Mutating a minibinder against a CRISPR type III-associated protein

The target was a CRISPR type III-associated protein domain-containing protein from Pseudonocardiales.

Target sequence: MPATRLIFEVTFHGPVRVGRGRAGVGVDDTVDPDVIVPGSSLKGLMRAEAAVLFGGRQADLVGEVFGTARQPSPWHWNDIRADSTAENLVRSGARIRVDSTSGSTVDGGLFSAEYRWPRTARFAVQRFAALTDEDSERHEVLLWVAALSVHSVGADRNRGYGWVDVRRVGAEPDEVFLARVANVLGVRS

Starting binder sequence: MDARRRRRALERLMDIFDEFAEREIRKRAGDGEYSERILKALEELREAFEEIEEEYEEEERRR

Folding the sequences together gives this model.
């Protein structure tokens, strides 16, 4: 049965820089301080890995999974939120900690969180549109491989921050999965 | 170059699968049939990656 919801767990090996590190710029006061990594960032990272691995022979499949200007993606990426890991030790006490040197319009009002270290956290990729079983299986393979291939999160992949490992929750690669990857790559004769 | 970046990405992915296969075989130590299926699937996937790399190298050489 093809999956309609894939859950991935990210292990952070160091701190991450989140977005701009402050809220309210684009939407005039809309803030969610609990978002460590936006779903759109996770989607972009996974798309980049998928394009490197599949973009030669299976560029159309990459577009089907992540969307194009003419065809929206049937999948939604959820945010990684701060309330899911050990980083929240202080936060559950109604205390918000930011770098005390970062500056300082934050005292008692808005806050700026430039760095977080959640240790582990989860995000989901959820299908919201209909696919045939065959397409759903091909999408699942590509999403899973793309997630496994993500190795950094945050501002720059080439900098020393944001190193991660990603695994799928509730499923492990097995001989069937490995054969499916080969099939999707299009090299089985 | 694009071909070099792609080769590195494929190699990294194979390392991930090799590590996973080693863990699976260790968890089921003594199940020789399972170990053979995992190793065969890895061999097939490795051959698939090598074929893709050869195709890309030929395209680059042609220009």
């Amino acid at each position: 049965m093809p999956a309609t919801r894939l859950i991935f767990e990210v292990t952070f090996h160091g701190p991450v820089r989140v977005g701009r590190g402050r809220a309210g710029v684009g939407v005039d006061d809309t803030v969610d301080p609990d978002v460590i990594v936006p779903g759109s960032s996770l989607k972009g990272l996974m798309r980049a890995e998928a394009a490197v691995l599949f973009g030669g022979r299976q560029a159309d499949l990459v577009g089907e999974v992540f969307g194009t200007a003419r065809q929206p993606s049937p999948w939604h990426w959820n945010d990684i939120r701060a309330d899911s890991t050990a980083e929240n030790l202080v936060r559950s006490g109604a205390r918000i900690r930011v770098d005390s040197t970062s500056g300082s319009t934050v005292d008692g009002g808005l806050f700026s969180a430039e760095y977080r270290w959640p240790r582990t956290a989860r995000f989901a990729v959820q299908r919201f549109a209909a696919l045939t079983d065959e397409d759903s299986e091909r999408h699942e393979v590509l999403l899973w491989v793309a997630a496994l291939s993500v190795h950094s999160v945050g501002a720059d992949r080439n900098r020393g921050y944001g190193w991660v490992d990603v695994r799928r929750v509730g499923a492990e690669p097995d001989e069937v999965f490995l054969a499916r990857v080969a099939n999707v790559l299009g090299v089985r004769s | 170059m694009d071909a070099r970046r792609r080769r590195r990405a494929l190699e990294r992915l194979m390392d991930i699968f090799d590590e996973f296969a080693e863990r699976e075989i260790r968890k089921r130590a003594g199940d020789g049939e399972y170990s053979e299926r995992i190793l065969k699937a890895l061999e097939e996937l490795r051959e698939a990656f090598e074929e893709i790399e050869e195709e890309y190298e030929e395209e680059e050489r042609r220009r």

All structures and binding changes described here were predicted by computer, and none was measured at the bench.

The first variant carried K27R, and it was predicted to bind about as well as the starting design. The mutation exchanged one long, positively charged side chain for another in the binder's first helix. Neither sequence settled into a reliable position on the target, so there were no contacts to compare, and the starting sequence remained the working design.

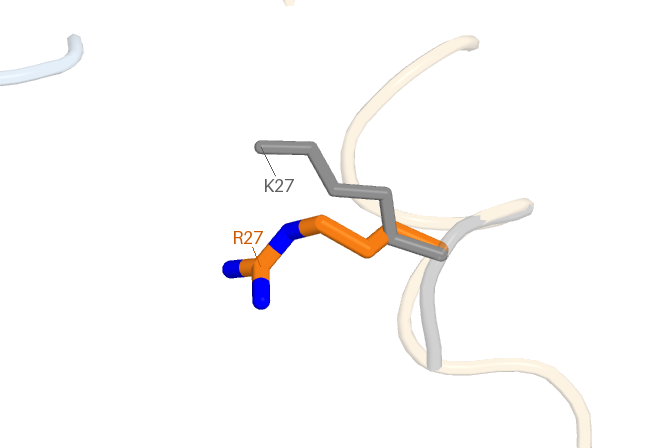
K27R in close-up, with the old side chain gray and the new one orange; target residues, blue in these views, are too distant to appear here. The close-ups each come from a single predicted structure, whose polar contacts are dashed; the text goes by what most predictions agree on, which may be fewer bonds.

For F20W with L45Q, the computed verdict was essentially unchanged binding. One mutation enlarged an aromatic ring in the first helix, and the other put a polar amide in place of a leucine in the second. The binder's placement stayed uncertain, which left little to learn about either position, and neither was kept.

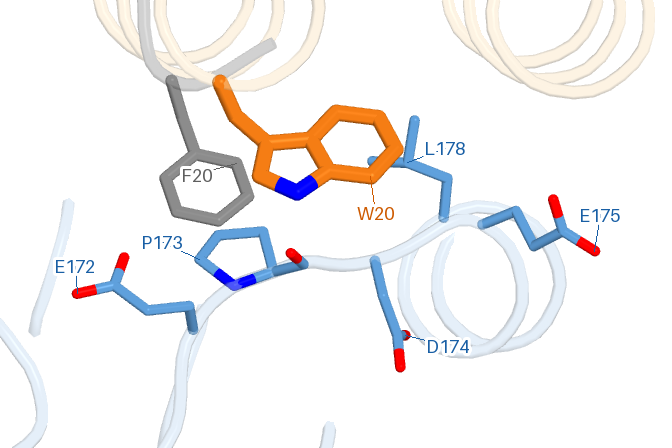
F20W with target residues E172, P173, D174, E175 and L178.

R6A appeared to boost predicted binding greatly. With this one change in the first helix, the binder took up a defined position on the target, although the new alanine only grazed target V52. So slight a contact hardly accounts for the gain. More plausibly, the long, charged arginine had been an obstacle next to that hydrophobic side chain, and trimming it let the helices settle. This became the working design.

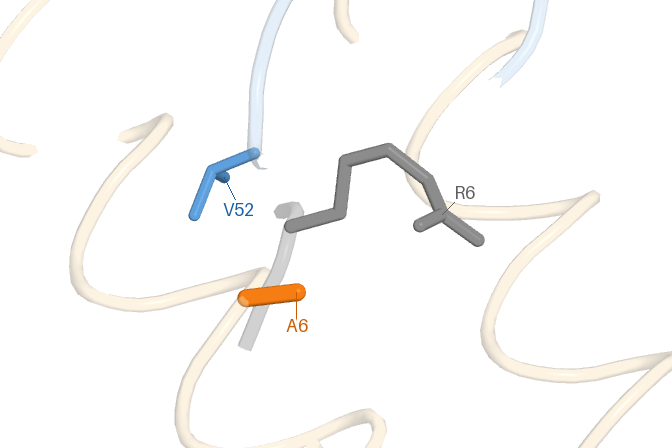
R6A with target residue V52.

L13T and K27R were introduced together, and predicted binding improved. Binder L13 had rested against target L53 and V145. The threonine kept L53, gave up V145 and made a hydrogen bond to target S149, its methyl and hydroxyl groups suiting a spot where greasy and polar side chains meet. Position 27 had no lasting contact as either lysine or arginine, and binder E24 lost touch with target D174. The hydrogen bond is a tempting explanation, but the earlier test of K27R was in a binder with no defined position, so the credit could not be divided. Both mutations were carried forward.

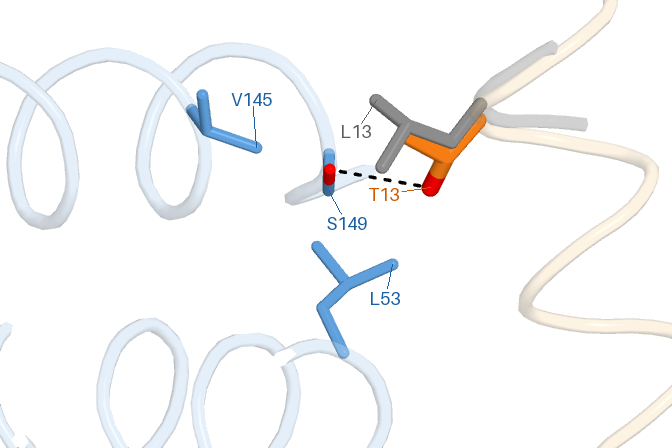
L13T with target residues L53, V145 and S149.

With A48V in the second helix, the complex was expected to form more readily. The alanine had contacted target V187, whereas the valine lay against target L185. Its larger, branched side chain probably fitted that hydrophobic surface better. The gain came even though binder F17 lost target V181 and binder F20 lost target L178, which suggests a small shift across the interface. A48V joined the working design.

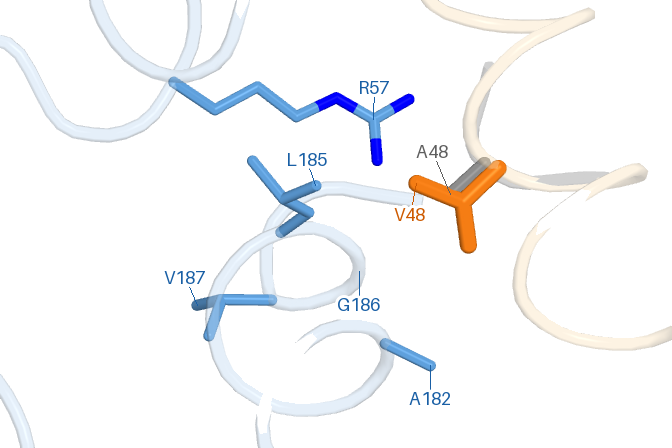
A48V with target residues R57, A182, L185, G186 and V187.

In the model, E51Y with Y56I left the binder far worse at binding the target. Binder E51 had formed a salt bridge with target R57, and the tyrosine could only lean against that arginine. Binder Y56 had hydrogen bonded to the backbone of target V52, while isoleucine, with no hydroxyl, made no persistent contact. Binder F49 and I52 also lost target L185, and I52 lost R57. New contacts from binder L10 to target V52 and binder V48 to target V187 evidently did not compensate. Either mutation could have done most of the harm, and both were discarded.

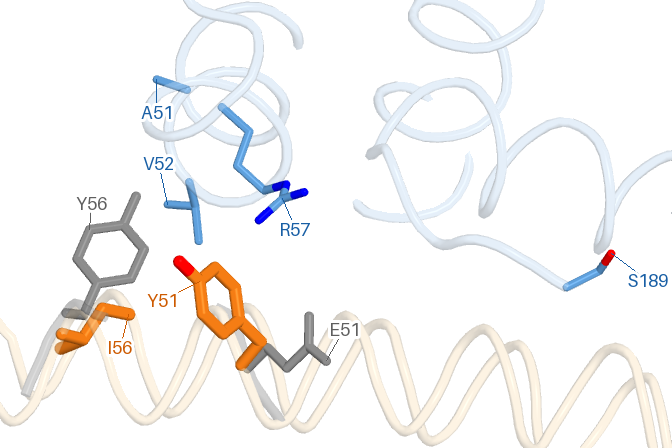
E51Y and Y56I with target residues A51, V52, R57 and S189.

The next variant combined F20Y and I38L, and it was predicted to bind more strongly than the working design. Binder F20 had lain along the target loop of E172, P173 and D174. The tyrosine kept P173 and engaged target L148 in place of the acidic residues, arguably better company for an aromatic ring, though no hydrogen bond was seen for its hydroxyl. In the second helix, L38 sat against target E175 just as the isoleucine had. The visible change was thus at position 20, but neither mutation was tested alone, and both entered the working design.

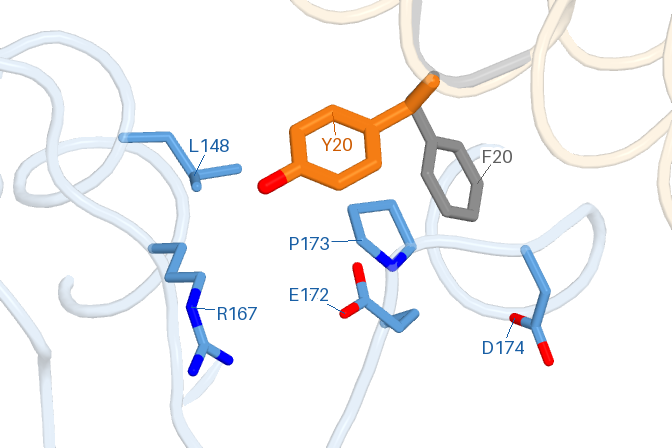
F20Y with target residues L148, R167, E172, P173 and D174.

The modelled verdict on L10F with T13L was binding that stayed about the same. Binder F10 contacted target L53, as the leucine had. Restoring leucine at position 13 traded the hydrogen bond to target S149 for renewed contact with target V145. Binder F17 moved from V145 to target L148 and P173, and binder Y56 gained a hydrogen bond to the backbone of target G56. Meanwhile binder R12 lost its salt bridge to target E49 and its hydrogen bond to target H151. Gains and losses apparently cancelled, and the working design stood.

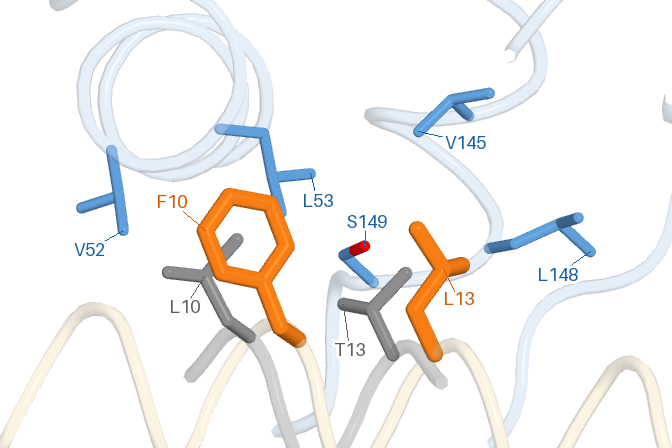
T13L and L10F with target residues V52, L53, V145, L148 and S149.

L10F on its own appeared to compromise predicted binding. The ring still met target L53, but binder T13 lost that residue, binder R12 lost its hydrogen bond to target H151, and binder F17 lost target V145. New contacts from binder Y20 to target E172 and binder Y56 to the backbone of target G56 did not make up for this. The bulkier residue probably nudged the first helix out of place, and it was not kept. Comparison with the preceding variant suggests that leucine at position 13 offset the cost of F10, so the better residue there may depend on its neighbors.

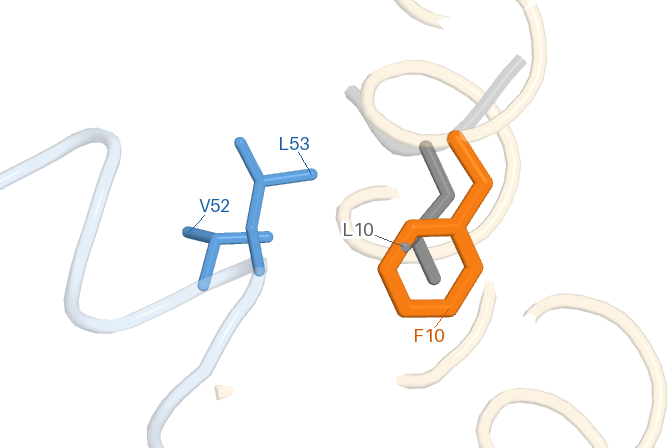
L10F with target residues V52 and L53.

When M1S and D2R were made at the binder's N-terminus, predicted binding held roughly level. The methionine had touched target V52 and the serine did not, while position 2 stayed clear of the target with either charge. This loop seemed to contribute little, and the working design was left as it was.

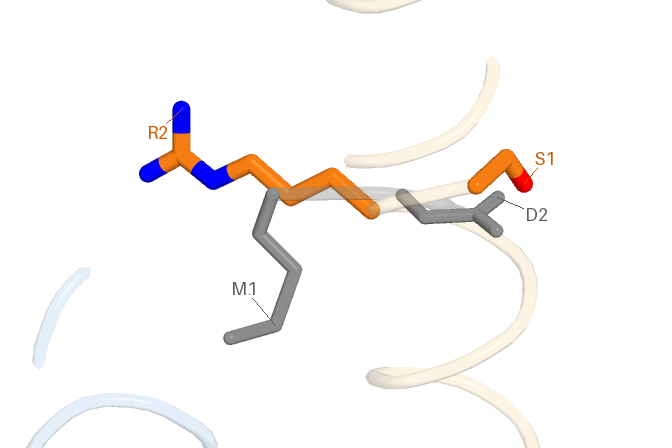
M1S and D2R, with the old binder laid onto the new pose and no target residue near enough to draw.

With Y56Q, the complex was expected to form less readily. Binder Y56 had lain against target V52 and hydrogen bonded to the backbone of target A51 and V52. The glutamine merely brushed target G56, and binder F49 lost target L53. Glutamine can make hydrogen bonds too, but it presumably lacked the reach and flat hydrophobic face that let tyrosine do both jobs. This agreed with the earlier loss in the variant containing Y56I, and the tyrosine stayed.

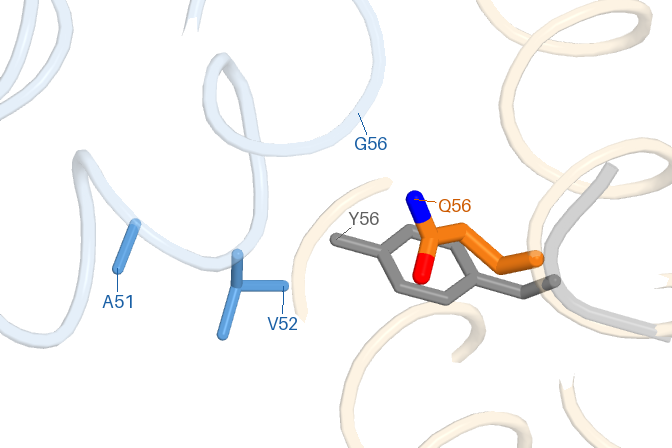
Y56Q with target residues A51, V52 and G56.

In the model, F49W made the binder much poorer at binding. The tryptophan contacted target L53 and L185, just as the phenylalanine had. Elsewhere, binder Y20 slipped from target L148 toward E172, and binder A9 gained target V52. These modest changes do not explain so large a drop, although the indole may have been too big to sit between the two leucines without disturbing the fit. F49 was retained.

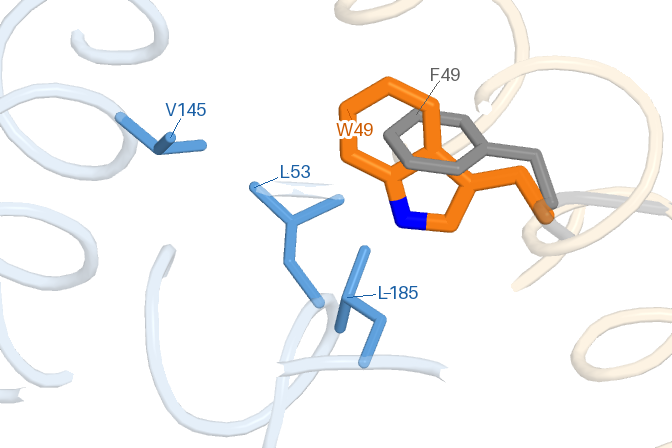
F49W with target residues L53, V145 and L185.

M1S was then evaluated alone, and this binder was predicted to bind about as strongly as the working design. The contact with target V52 again disappeared at no evident cost, supporting the view that the terminal methionine was dispensable. Serine offered no advantage either and was not adopted.

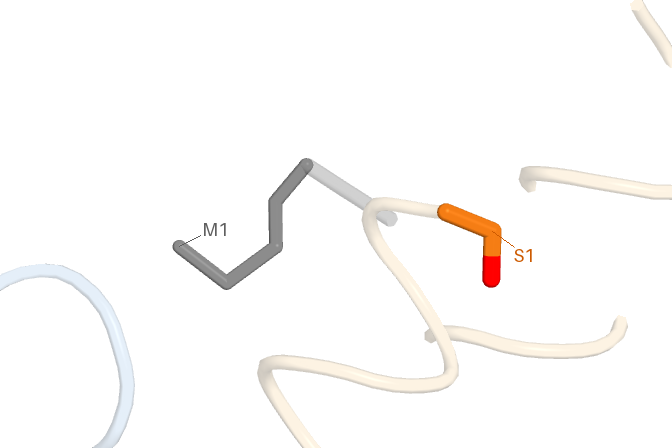
M1S, with the old binder laid onto the new pose and no target residue within drawing distance.

For L42Y with E55D, both in the second helix, the computed verdict was sharply reduced binding. Binder L42 had sat firmly against target L178, which the tyrosine only skimmed. The aspartate preserved the salt bridge that E55 had made with target R57. A bulky, more polar ring fitting poorly at L178 is one likely cause, but aspartate is shorter and less favorable in a helix than glutamate, so it may have contributed. Both were dropped.

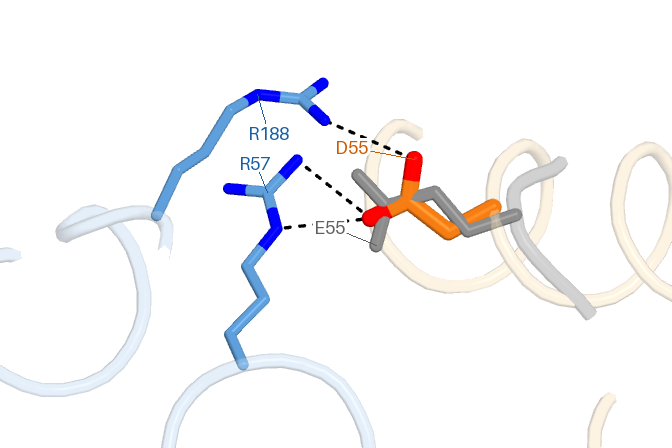
E55D with target residues R57 and R188.

L10M with L38A appeared to weaken predicted binding severely. Binder M10 made only glancing contact with target V52 and L53, where the leucine had been seated against L53, and binder A38 scarcely reached target E175. Binder T13, F17 and Y20 lost target L53, V145 and L148, respectively, although Y20 gained target E172 and binder Y56 gained target G56. Loosening both helices at once may have unseated the hydrophobic center of the interface, but the share of each mutation was unresolved. Both leucines stayed.

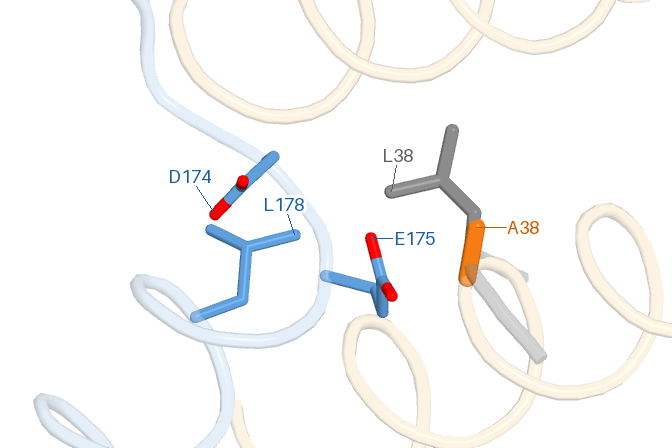
L38A with target residues D174, E175 and L178.

With E36R, predicted binding held about steady. Neither glutamate nor arginine at this position in the second helix made a sustained contact with the target, which probably explains why reversing the charge mattered so little. The mutation was not carried forward.

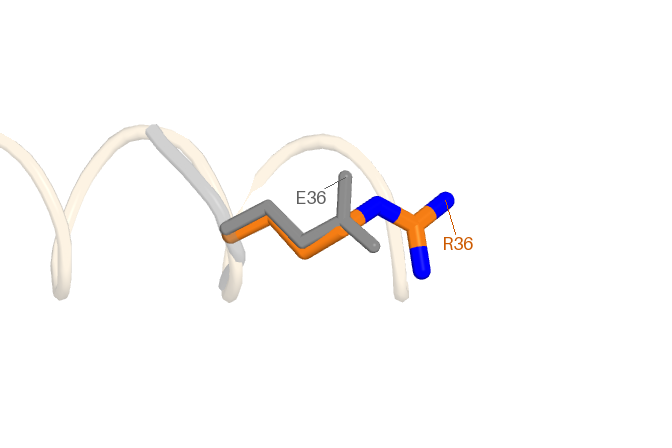
E36R, with no target residue close enough to be shown.

The best design overall was the one reached with F20Y and I38L, which also carried R6A, L13T, K27R and A48V. It had a confidently modelled interface and was predicted to bind far better than the starting design.

Final binder sequence: MDARRARRALERTMDIFDEYAEREIRRRAGDGEYSERLLKALEELREVFEEIEEEYEEEERRR

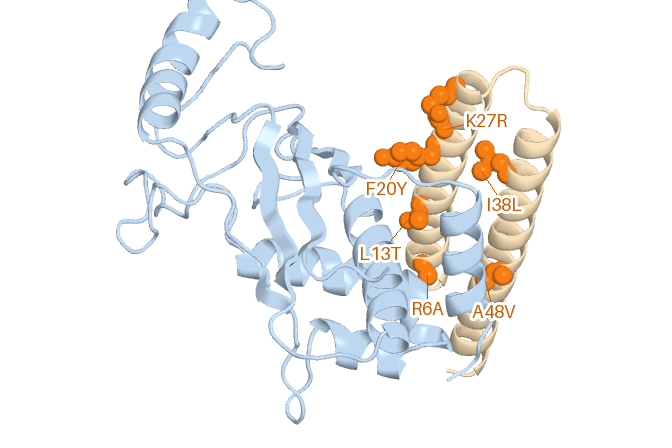
The whole final complex, with the target pale blue, the binder pale orange and the side chains that differ from the start as orange spheres.

The predictions favor a binder that covers this target's hydrophobic helical surface with side chains of closely matched size. On the first helix, that means L10 against target L53, F17 against target V145, F177 and L178, and I16 and Y20 against target L148, with Y20 also on P173. On the second, it means L42 on target L178, L45 on target V181 and A182, and V48, F49 and I52 around target L185, with F49 also reaching L53. Position 6 is best kept small, as alanine, beside target V52.

Around that center, the models favor polar partners: binder E51 and E55 for target R57, binder R12 for target E49 and H151, binder R37 for target E175 with L38 alongside, and binder Y56 for the backbone of target A51 and V52. Binder T13 suits target S149, although leucine served in combination with F10. Some of these contacts, including those of R12, I16, F17 and R37, were never tested by mutation. The predictions argue against arginine at position 6, tryptophan at 49, phenylalanine at 10 beside T13, and giving up the tyrosine at 56. They also warn against E51Y, L42Y, E55D, L10M and L38A, though these were judged only in pairs. The changes tried at positions 1, 2 and 36 made little predicted difference.